Student: The target is the delta subunit of a bacterial 2-oxoglutarate oxidoreductase: MAFGKIKEITGVVTINKSWCKGCGFCVNYCPTDALAMSSEYNAKGYHPPFVKSPDDCRNCDFCQTICPEFAIYVTRKAEQEENENA

The starting antibody Fv, numbered sequentially along each chain, is: VH: DVQLVESGGGLVQPGGSLRLSCTVSGITVSDFRMTWVRQAPGKGLEYIGYISINGFTDYADSVKGRFTISKDTSKNTVYLQMNSLRAEDTAVYYCARDDKYTIGPDLWGQGTLVTVSS VL: DIQMTQSPSTLSASVGDRVTITCQSSQNISNNNILSWYQQKPGKAPKLLIYWADNLQSGVPSRFSGSGSGTEFTLTISSLQPDDFATYYCAGRYPFEGVTFGQGTKLEIK

In silico complex, binder last:
């Protein structure tokens, strides 16, 4: 079994759209601009964010820390198999 | 290859206004978050504010309400409009590119000196 | 207000010495590790050395290293060279405050 190495660590953003009240703080303060506001409405009538550029997420935790509704969080992307070259 | 050049510094009286420019070559300014940092003579670095890729701006409390960051994509240029200048604003002003991998300034201009004095 | 405190403020050392500069944050920085180190020589712009606490920027000599997490971080120069006499700044990222710089550490020749 080949043993892969971590080449790059990125985050996976999870959004609970039903909790979001559309303030846009997570989008505005994202240092890589990985998020955007969607045109859809949640059940409360707000526009939640979505992840427009998942590969740009650097797992910095800005979005989950700044969200007043706790509607967004980031988890470390699972390790991916990497080519092992010697 | 990539170059940031600040200009527009000079002597200005207290209460006056001045606009600094950061002209960028080798990259498209709209692809990056751009940051202003200043340094008073003999002092440390002070973060001023930034403009995001999408045009959102935010500022340090010391300059909020007096300074405005903007950009002109057709000229590949970022601006710092400074109003109601005070002696405490005397500094070298740097513009810098924020990088998405380092999450912070990784490339800086040479700076331009602003002197606020009677 | 978030404070970023470096120590020492001034450090005298000789070529070949191992040098350690510390940076202490009044609050945890983002992800406990979004902290950078910059080198600045007189009349020049700062130069990025270390990002994410311990990642060496491209083109920076391997004698520079960083460590730390949360509120306490260090920059180490393993064998000081003449080109390393400069002022060093840490810079931390915070969710609500953007970037905060330390006050600087001036590294002088002994």
């Amino acid at each position: 079994m080949a043993f892969g190495k971590i080449k790059e660590i990125t985050g996976v953003v999870t959004i609970n759209k039903s909790w979001c009240k559309g303030c846009g703080f997570c989008v505005n303060y994202c240092p890589t601009d990985a998020l955007a506001m969607s045109s859809e409405y949640n059940a409360k009538g707000y526009h939640p964010p979505f992840v427009k550029s998942p590969d740009d997420c650097r797992n910095c935790d800005f979005c989950q820390t700044i969200c007043p509704e706790f509607a967004i969080y980031v988890t470390r992307k699972a390790e991916q198999e990497e080519n092992e070259n010697a | 290859d990539v170059q940031l050049v600040e200009s527009g510094g000079g002597l200005v009286q207290p209460g006056g206004s001045l606009r600094l420019s950061c002209t960028v070559s080798g990259i498209t300014v709209s692809d990056f978050r751009m940051t202003w940092v200043r340094q008073a003579p003999g002092k440390g670095l002070e973060y001023i504010g930034y403009i995001s890729i999408n045009g959102f701006t935010d500022y340090a409390d010391s300059v909020k309400g007096r300074f405005t960051i903007s950009k002109d994509t057709s000229k590949n240029t970022v601006y710092l409009q400074m109003n109601s200048l005070r002696a405490e604003d005397t500094a070298v002003y740097y513009c810098a590119r924020d990088d998405k991998y380092t999450i912070g300034p990784d490339l800086w201009g040479q700076g331009t000196l602003v002197t606020v004095s009677s | 207000d978030i404070q970023m405190t470096q120590s020492p403020s001034t450090l005298s050392a000789s070529v070949g010495d191992r040098v350690t500069i510390t940076c202490q944050s009044s609050q945890n920085i983002s992800n406990n590790n979004i902290l950078s180190w910059y080198q600045q020589k007189p009349g020049k712009a700062p130069k990025l050395l270390i990002y994410w606490a311990d990642n060496l920027q491209s083109g920076v000599p391997s004698r520079f290293s960083g460590s730390g997490s949360g509120t306490e971080f260090t920059l180490t120069i393993s064998s000081l060279q003449p080109d390393d006499f400069a002022t060093y700044y840490c810079a931390g990222r915070y969710p609500f405050e953007g970037v905060t710089f330390g006050q600087g550490t001036k590294l002088e020749i002994k």

Tutor: Every structure here is computed, and every verdict on binding comes from a prediction rather than a measurement.

Student: The first candidate combines heavy Ser52Asn, light Asp54Glu and light Pro95Ile. The serine grazes the target's Asp33, the aspartate has no steady contact, and the proline rests on its Thr65. What happens?

Tutor: A predicted gain makes this the reference. Heavy Asn52 hydrogen-bonds to the target's Asn28 backbone, and light Ile95 covers Phe62 as well as Thr65. Light Glu54 makes no steady contact, so the other two probably outweigh the hydrogen bonds lost elsewhere.

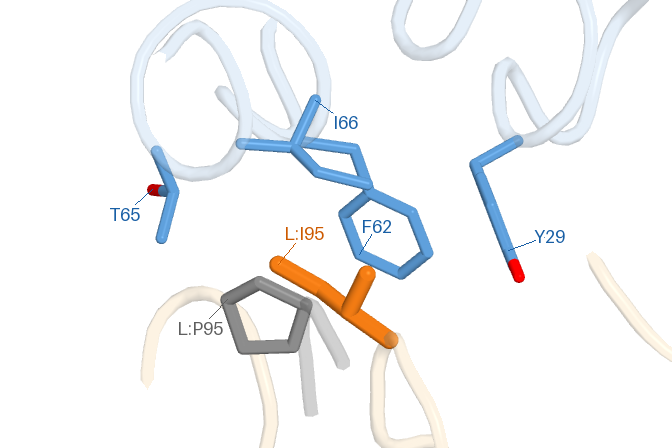
Light Pro95Ile near Tyr29, Phe62, Thr65 and Ile66, with the old side chain gray, the new orange and target residues blue. Only one of the repeated predictions is pictured each time, with dashes for its possible hydrogen bonds; the text goes by what most predictions agree on, which may be fewer bonds.

Student: What about heavy Asn52His, Ile53Val and Lys100Arg? Besides that asparagine's bond, the isoleucine touches the target's Asp33, and the lysine lies against Thr32 and salt-bridges Asp56.

Tutor: The predicted effect is negative. Valine and arginine keep the same partners, while histidine bonds to the target's Cys30 backbone and touches Asp33. Giving up the Asn28 bond may be the cost.

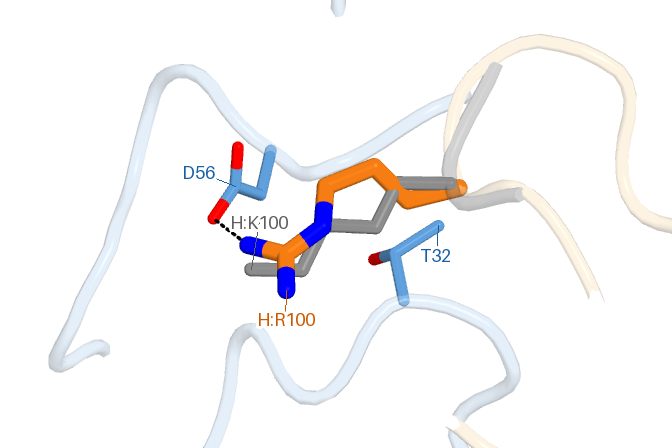
Heavy Lys100Arg beside the target's Thr32 and Asp56.

Student: And light Arg93Leu alone, where arginine lies against the target's Phe62?

Tutor: That brings a predicted gain and is carried forward. Leucine keeps the contact, and an uncharged, oily side chain probably suits the aromatic ring better. Elsewhere, light Asn31 gains a hydrogen bond to the target's Asn59, while heavy Arg33 loses a salt bridge to its Asp33.

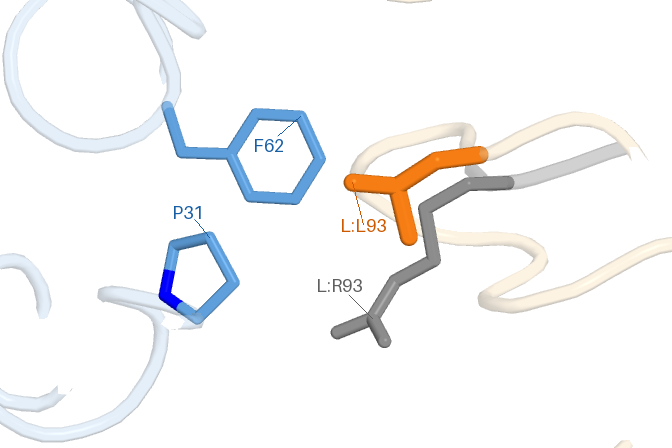
Light Arg93Leu beside the target's Pro31 and Phe62.

Student: Heavy Thr57Ala trims a residue with no steady target contact. Does it matter?

Tutor: The prediction is essentially unchanged, so threonine stays. Alanine does not engage the target either.

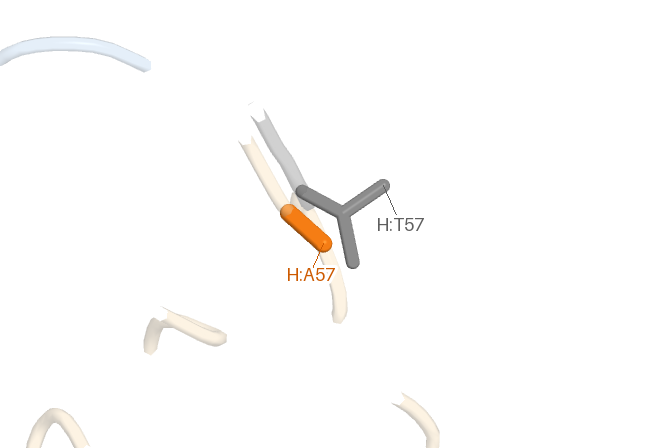
Heavy Thr57Ala, with no target residue close enough to draw.

Student: Next come heavy Asp58Asn and light Glu54Asp. The aspartate hydrogen-bonds to the target's Tyr29, while the glutamate has no steady partner.

Tutor: The predicted effect is positive, and both enter the reference. Heavy Asn58 only brushes Tyr29, but light Ile95 and Phe96 now pack against that ring, and light Asn32 bonds to the target's Arg58 backbone. Removing a charge may favor nonpolar packing around the tyrosine, though neither replacement is tested alone.

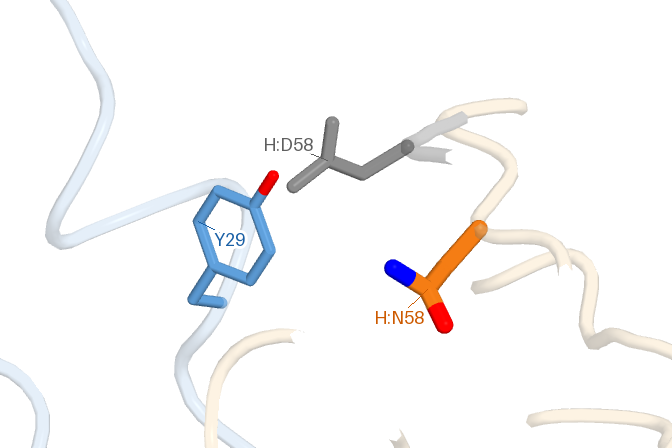
Heavy Asp58Asn beside the target's Tyr29.

Student: How about heavy Phe56Leu with light Ile95Pro? The phenylalanine covers the target's Asn28 and Tyr29, and the isoleucine spans Tyr29, Phe62 and Thr65.

Tutor: There is a large predicted loss. Leucine keeps both partners, but proline misses Tyr29, and light Asn32 loses its backbone bond. Smaller side chains probably cover the tyrosine less well.

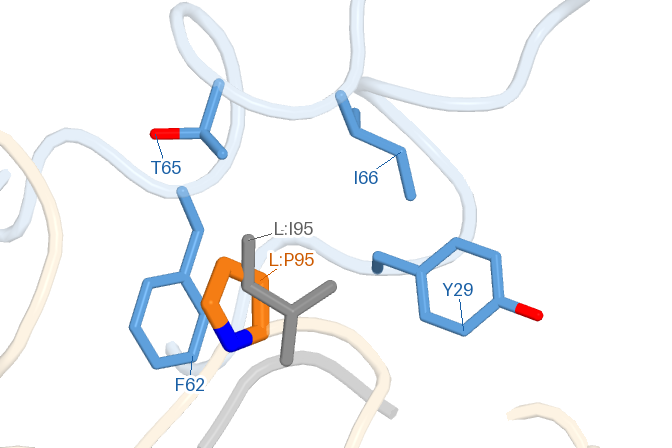
Light Ile95Pro near the target's Tyr29, Phe62, Thr65 and Ile66.

Student: Light Ser30 touches the target's Phe62. What does Ser30Arg do?

Tutor: The predicted effect is neutral, so serine remains. Arginine keeps Phe62, salt-bridges the target's Asp61 and hydrogen-bonds to Thr65. The cost of taking a flexible, charged side chain out of water may cancel those additions.

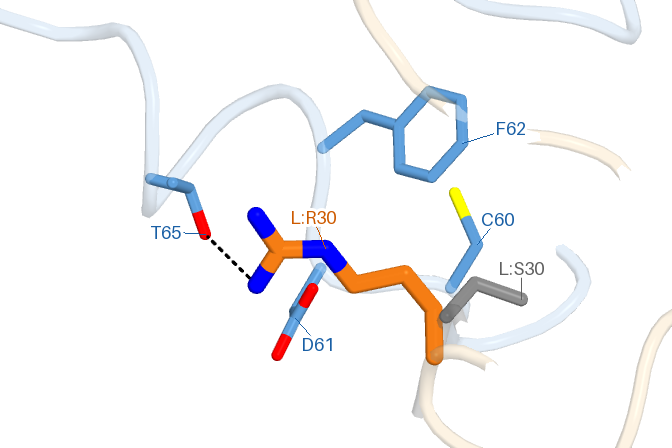
Light Ser30Arg near the target's Cys60, Asp61, Phe62 and Thr65.

Student: Consider heavy Phe56Ile, heavy Asn58Lys and light Tyr51Val. The phenylalanine lies on the target's Asn28 and Tyr29, the asparagine skims Tyr29, and the framework tyrosine has no steady contact.

Tutor: Together they give a large predicted loss. Heavy Ile56 retains only Asn28, heavy Lys58 has no steady partner, and light Ile95 also leaves Tyr29. Uncovering that ring is a plausible cause, though the framework change could contribute.

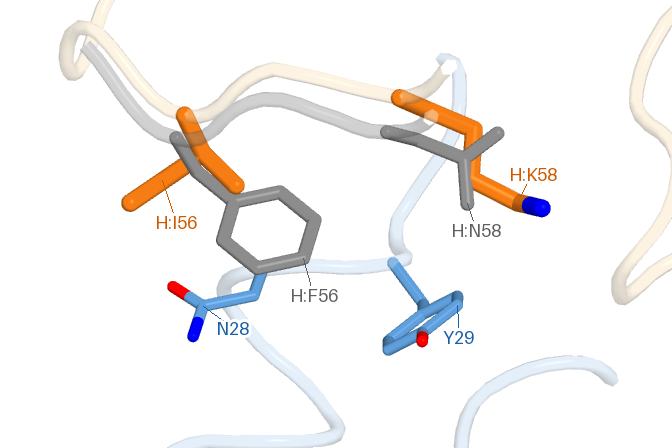
Heavy Phe56Ile and Asn58Lys near the target's Asn28 and Tyr29.

Student: And light Asn31Tyr with Tyr94Ile? The asparagine bonds to the backbone of the target's Asn59 and Cys60 and touches Asp61. The tyrosine just reaches Phe62.

Tutor: This candidate shows a predicted loss. Light Tyr31 rests on Asn59 and Asp61 without hydrogen bonds, light Ile94 remains marginal, and light Ile95 slips off the target's Thr65. Bulk seems a poor substitute for polar bonding here.

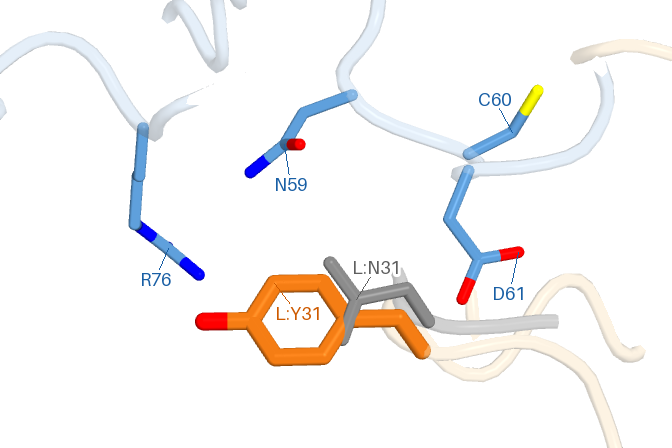
Light Asn31Tyr near the target's Asn59, Cys60 and Asp61.

Student: What of light Leu93Asp, Tyr94Trp and Ile95Pro? The leucine now contacts the target's Pro31 and Phe62, the tyrosine grazes Phe62, and the isoleucine covers Tyr29, Phe62 and Thr65.

Tutor: The predicted effect is negative. Aspartate loses Pro31, tryptophan adds no contact, and proline trades Tyr29 and Thr65 for the target's Ile66. A charge and reduced reach probably both suit this hydrophobic patch poorly.

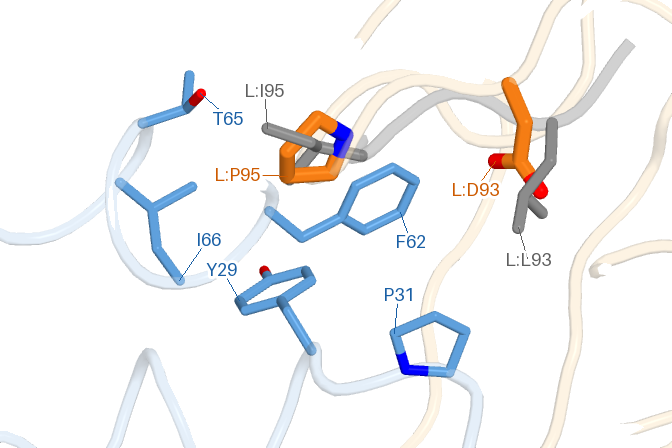
Light Ile95Pro and Leu93Asp near the target's Tyr29, Pro31, Phe62, Thr65 and Ile66.

Student: Another candidate has heavy Phe56Ser, light Leu93Thr and light Ile95Met. The old residues together cover the target's Asn28, Tyr29, Pro31, Phe62 and Thr65.

Tutor: The predicted loss is large, and the pose shifts. Serine bonds to the Asn28 backbone but leaves Tyr29, threonine keeps only Phe62, and methionine sits on the target's Thr65 and Ile66. Thinning several hydrophobic contacts at once likely unsettles the fit.

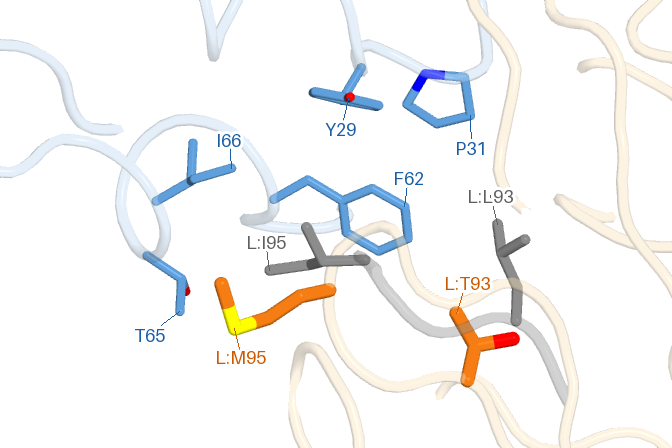
Light Ile95Met and Leu93Thr near the target's Tyr29, Pro31, Phe62, Thr65 and Ile66.

Student: Then heavy Ile53Pro, light Asn31Lys and light Phe96Arg? The isoleucine touches the target's Asp33, the asparagine bonds to the Asn59 and Cys60 backbone, and the phenylalanine contacts Tyr29 and Ile66.

Tutor: A predicted gain puts all three into the reference. Proline keeps Asp33, lysine hydrogen-bonds to Asn59 and lies against Asp61, and arginine keeps only Ile66. Heavy Asn54 gains a bond to the target's Asn28, and light Ile95 adds Ile66. Proline may steady its loop and lysine may suit its acidic neighbor, but their shares cannot be separated.

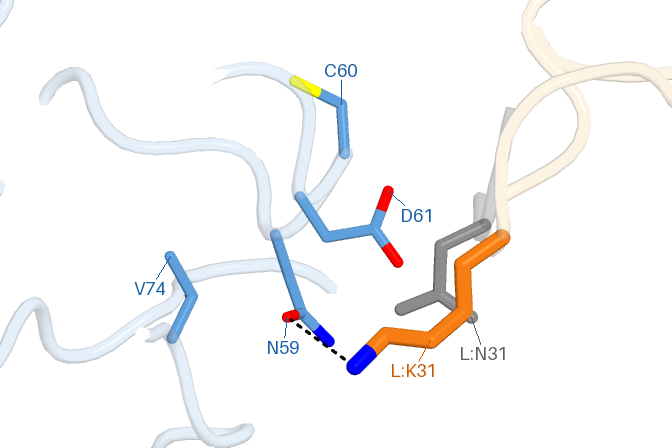
Light Asn31Lys near the target's Asn59, Cys60, Asp61 and Val74.

Student: What happens with heavy Arg33Lys, heavy Asn58Ser and light Tyr51Arg? The arginine bonds to the target's Cys30 backbone, the asparagine brushes Tyr29, and the tyrosine has no steady partner.

Tutor: The predicted effect is strongly negative. Heavy Lys33 merely grazes the target's Pro31, the other two make no steady contact, and bonds to its Asn28 and Asn59 disappear. Lysine may be unable to mimic arginine's bonding geometry, although both large losses involving light 51 leave the framework under suspicion too.

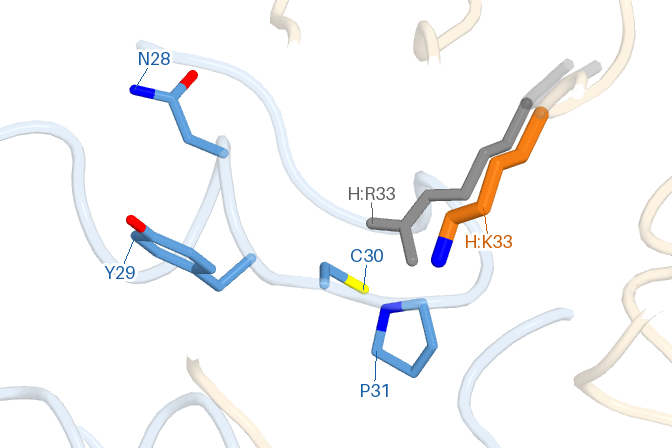
Heavy Arg33Lys near the target's Asn28, Tyr29, Cys30 and Pro31.

Student: And heavy Tyr101Pro with light Asn32Ala and Leu93Trp? The tyrosine packs against the target's Ile6 and Arg58, the asparagine bonds to the Arg58 backbone and touches Cys60, and the leucine covers Pro31 and Phe62.

Tutor: That yields a predicted loss. Tryptophan keeps leucine's partners, but proline and alanine hardly reach the target, and heavy Arg33 and light Lys31 lose their bonds. The weakened hold around the target's Arg58 may be responsible.

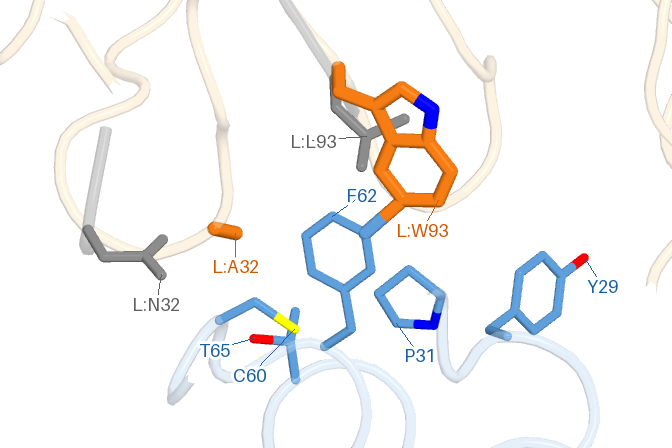
Light Asn32Ala and Leu93Trp near the target's Pro31, Cys60 and Phe62, with the old binder laid onto the new pose.

Student: How do heavy Tyr101Met, light Trp52Phe and light Arg96Phe fare? The tyrosine touches the target's Ile6 and Arg58, the tryptophan Ile9 and Arg58, and the arginine Ile66.

Tutor: The prediction hardly moves, so the reference stands. Methionine makes only glancing contact, light Phe52 keeps both partners, and light Phe96 regains the target's Tyr29. These positions may be tolerant, or the effects may cancel.

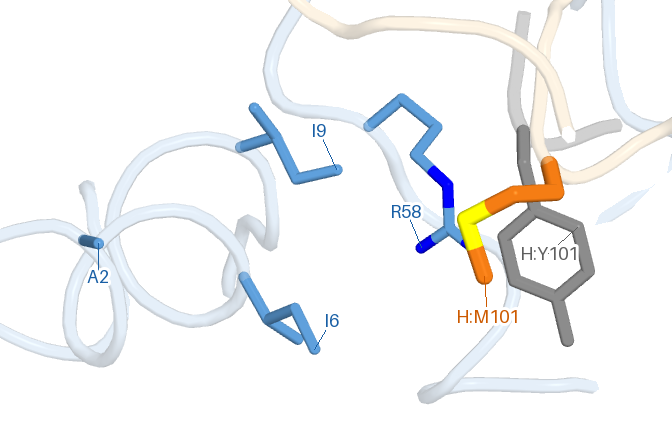
Heavy Tyr101Met near the target's Ala2, Ile6, Ile9 and Arg58.

Student: What about heavy Pro53Thr alone, where proline rests on the target's Asp33?

Tutor: It causes a large predicted loss. Threonine hydrogen-bonds to Asp33, and heavy Arg33 and Asn52 engage it too. However, heavy Asn52 and Asn54 lose their bonds to the target's Asn28, and heavy Phe56 leaves Tyr29. The loop appears drawn toward Asp33 at the expense of more valuable contacts.

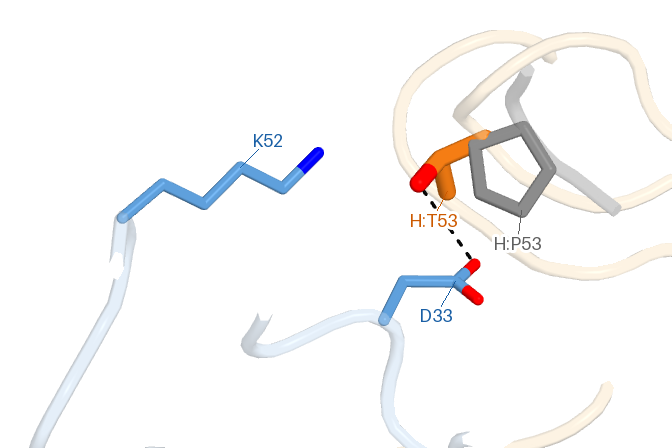
Heavy Pro53Thr near the target's Asp33 and Lys52.

Student: Which design comes out best overall?

Tutor: The current reference, with a large predicted gain over the start and a confidently modelled interface. It carries heavy Ser52Asn, Ile53Pro and Asp58Asn, plus light Asn31Lys, Arg93Leu, Pro95Ile and Phe96Arg: VH: DVQLVESGGGLVQPGGSLRLSCTVSGITVSDFRMTWVRQAPGKGLEYIGYINPNGFTNYADSVKGRFTISKDTSKNTVYLQMNSLRAEDTAVYYCARDDKYTIGPDLWGQGTLVTVSS VL: DIQMTQSPSTLSASVGDRVTITCQSSQNISKNNILSWYQQKPGKAPKLLIYWADNLQSGVPSRFSGSGSGTEFTLTISSLQPDDFATYYCAGLYIREGVTFGQGTKLEIK

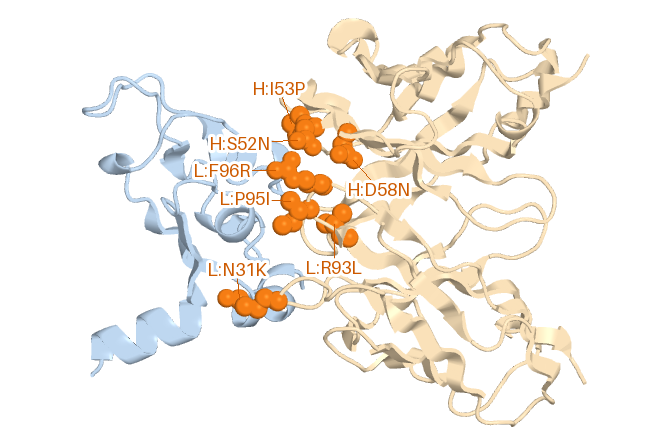
The final complex, with the target pale blue, the binder pale orange and side chains that differ from the start as orange spheres.

Student: So what does this target want from a binder?

Tutor: The predictions favor hydrophobic cover over the target's Tyr29, Pro31, Phe62, Thr65 and Ile66, supplied by an aromatic ring at heavy 56, leucine at light 93 and isoleucine at light 95. Around that, they favor hydrogen bonds from heavy Asn52 and Asn54 to the target's Asn28, heavy Arg33 to its Cys30, light Lys31 to its Asn59 and light Asn32 to its Arg58. Heavy Lys100 pairs with the target's Asp56 but is never replaced alone, and most other preferences also rest on grouped replacements.

The predictions disfavor shrinking heavy 56, putting proline at light 95 or charge at light 93, and disturbing light Tyr51. Extra polar contacts are not enough in themselves: arginine at light 30 brings no predicted benefit, and at heavy 53 a nonpolar proline is much preferred to a threonine that bonds to the target's Asp33.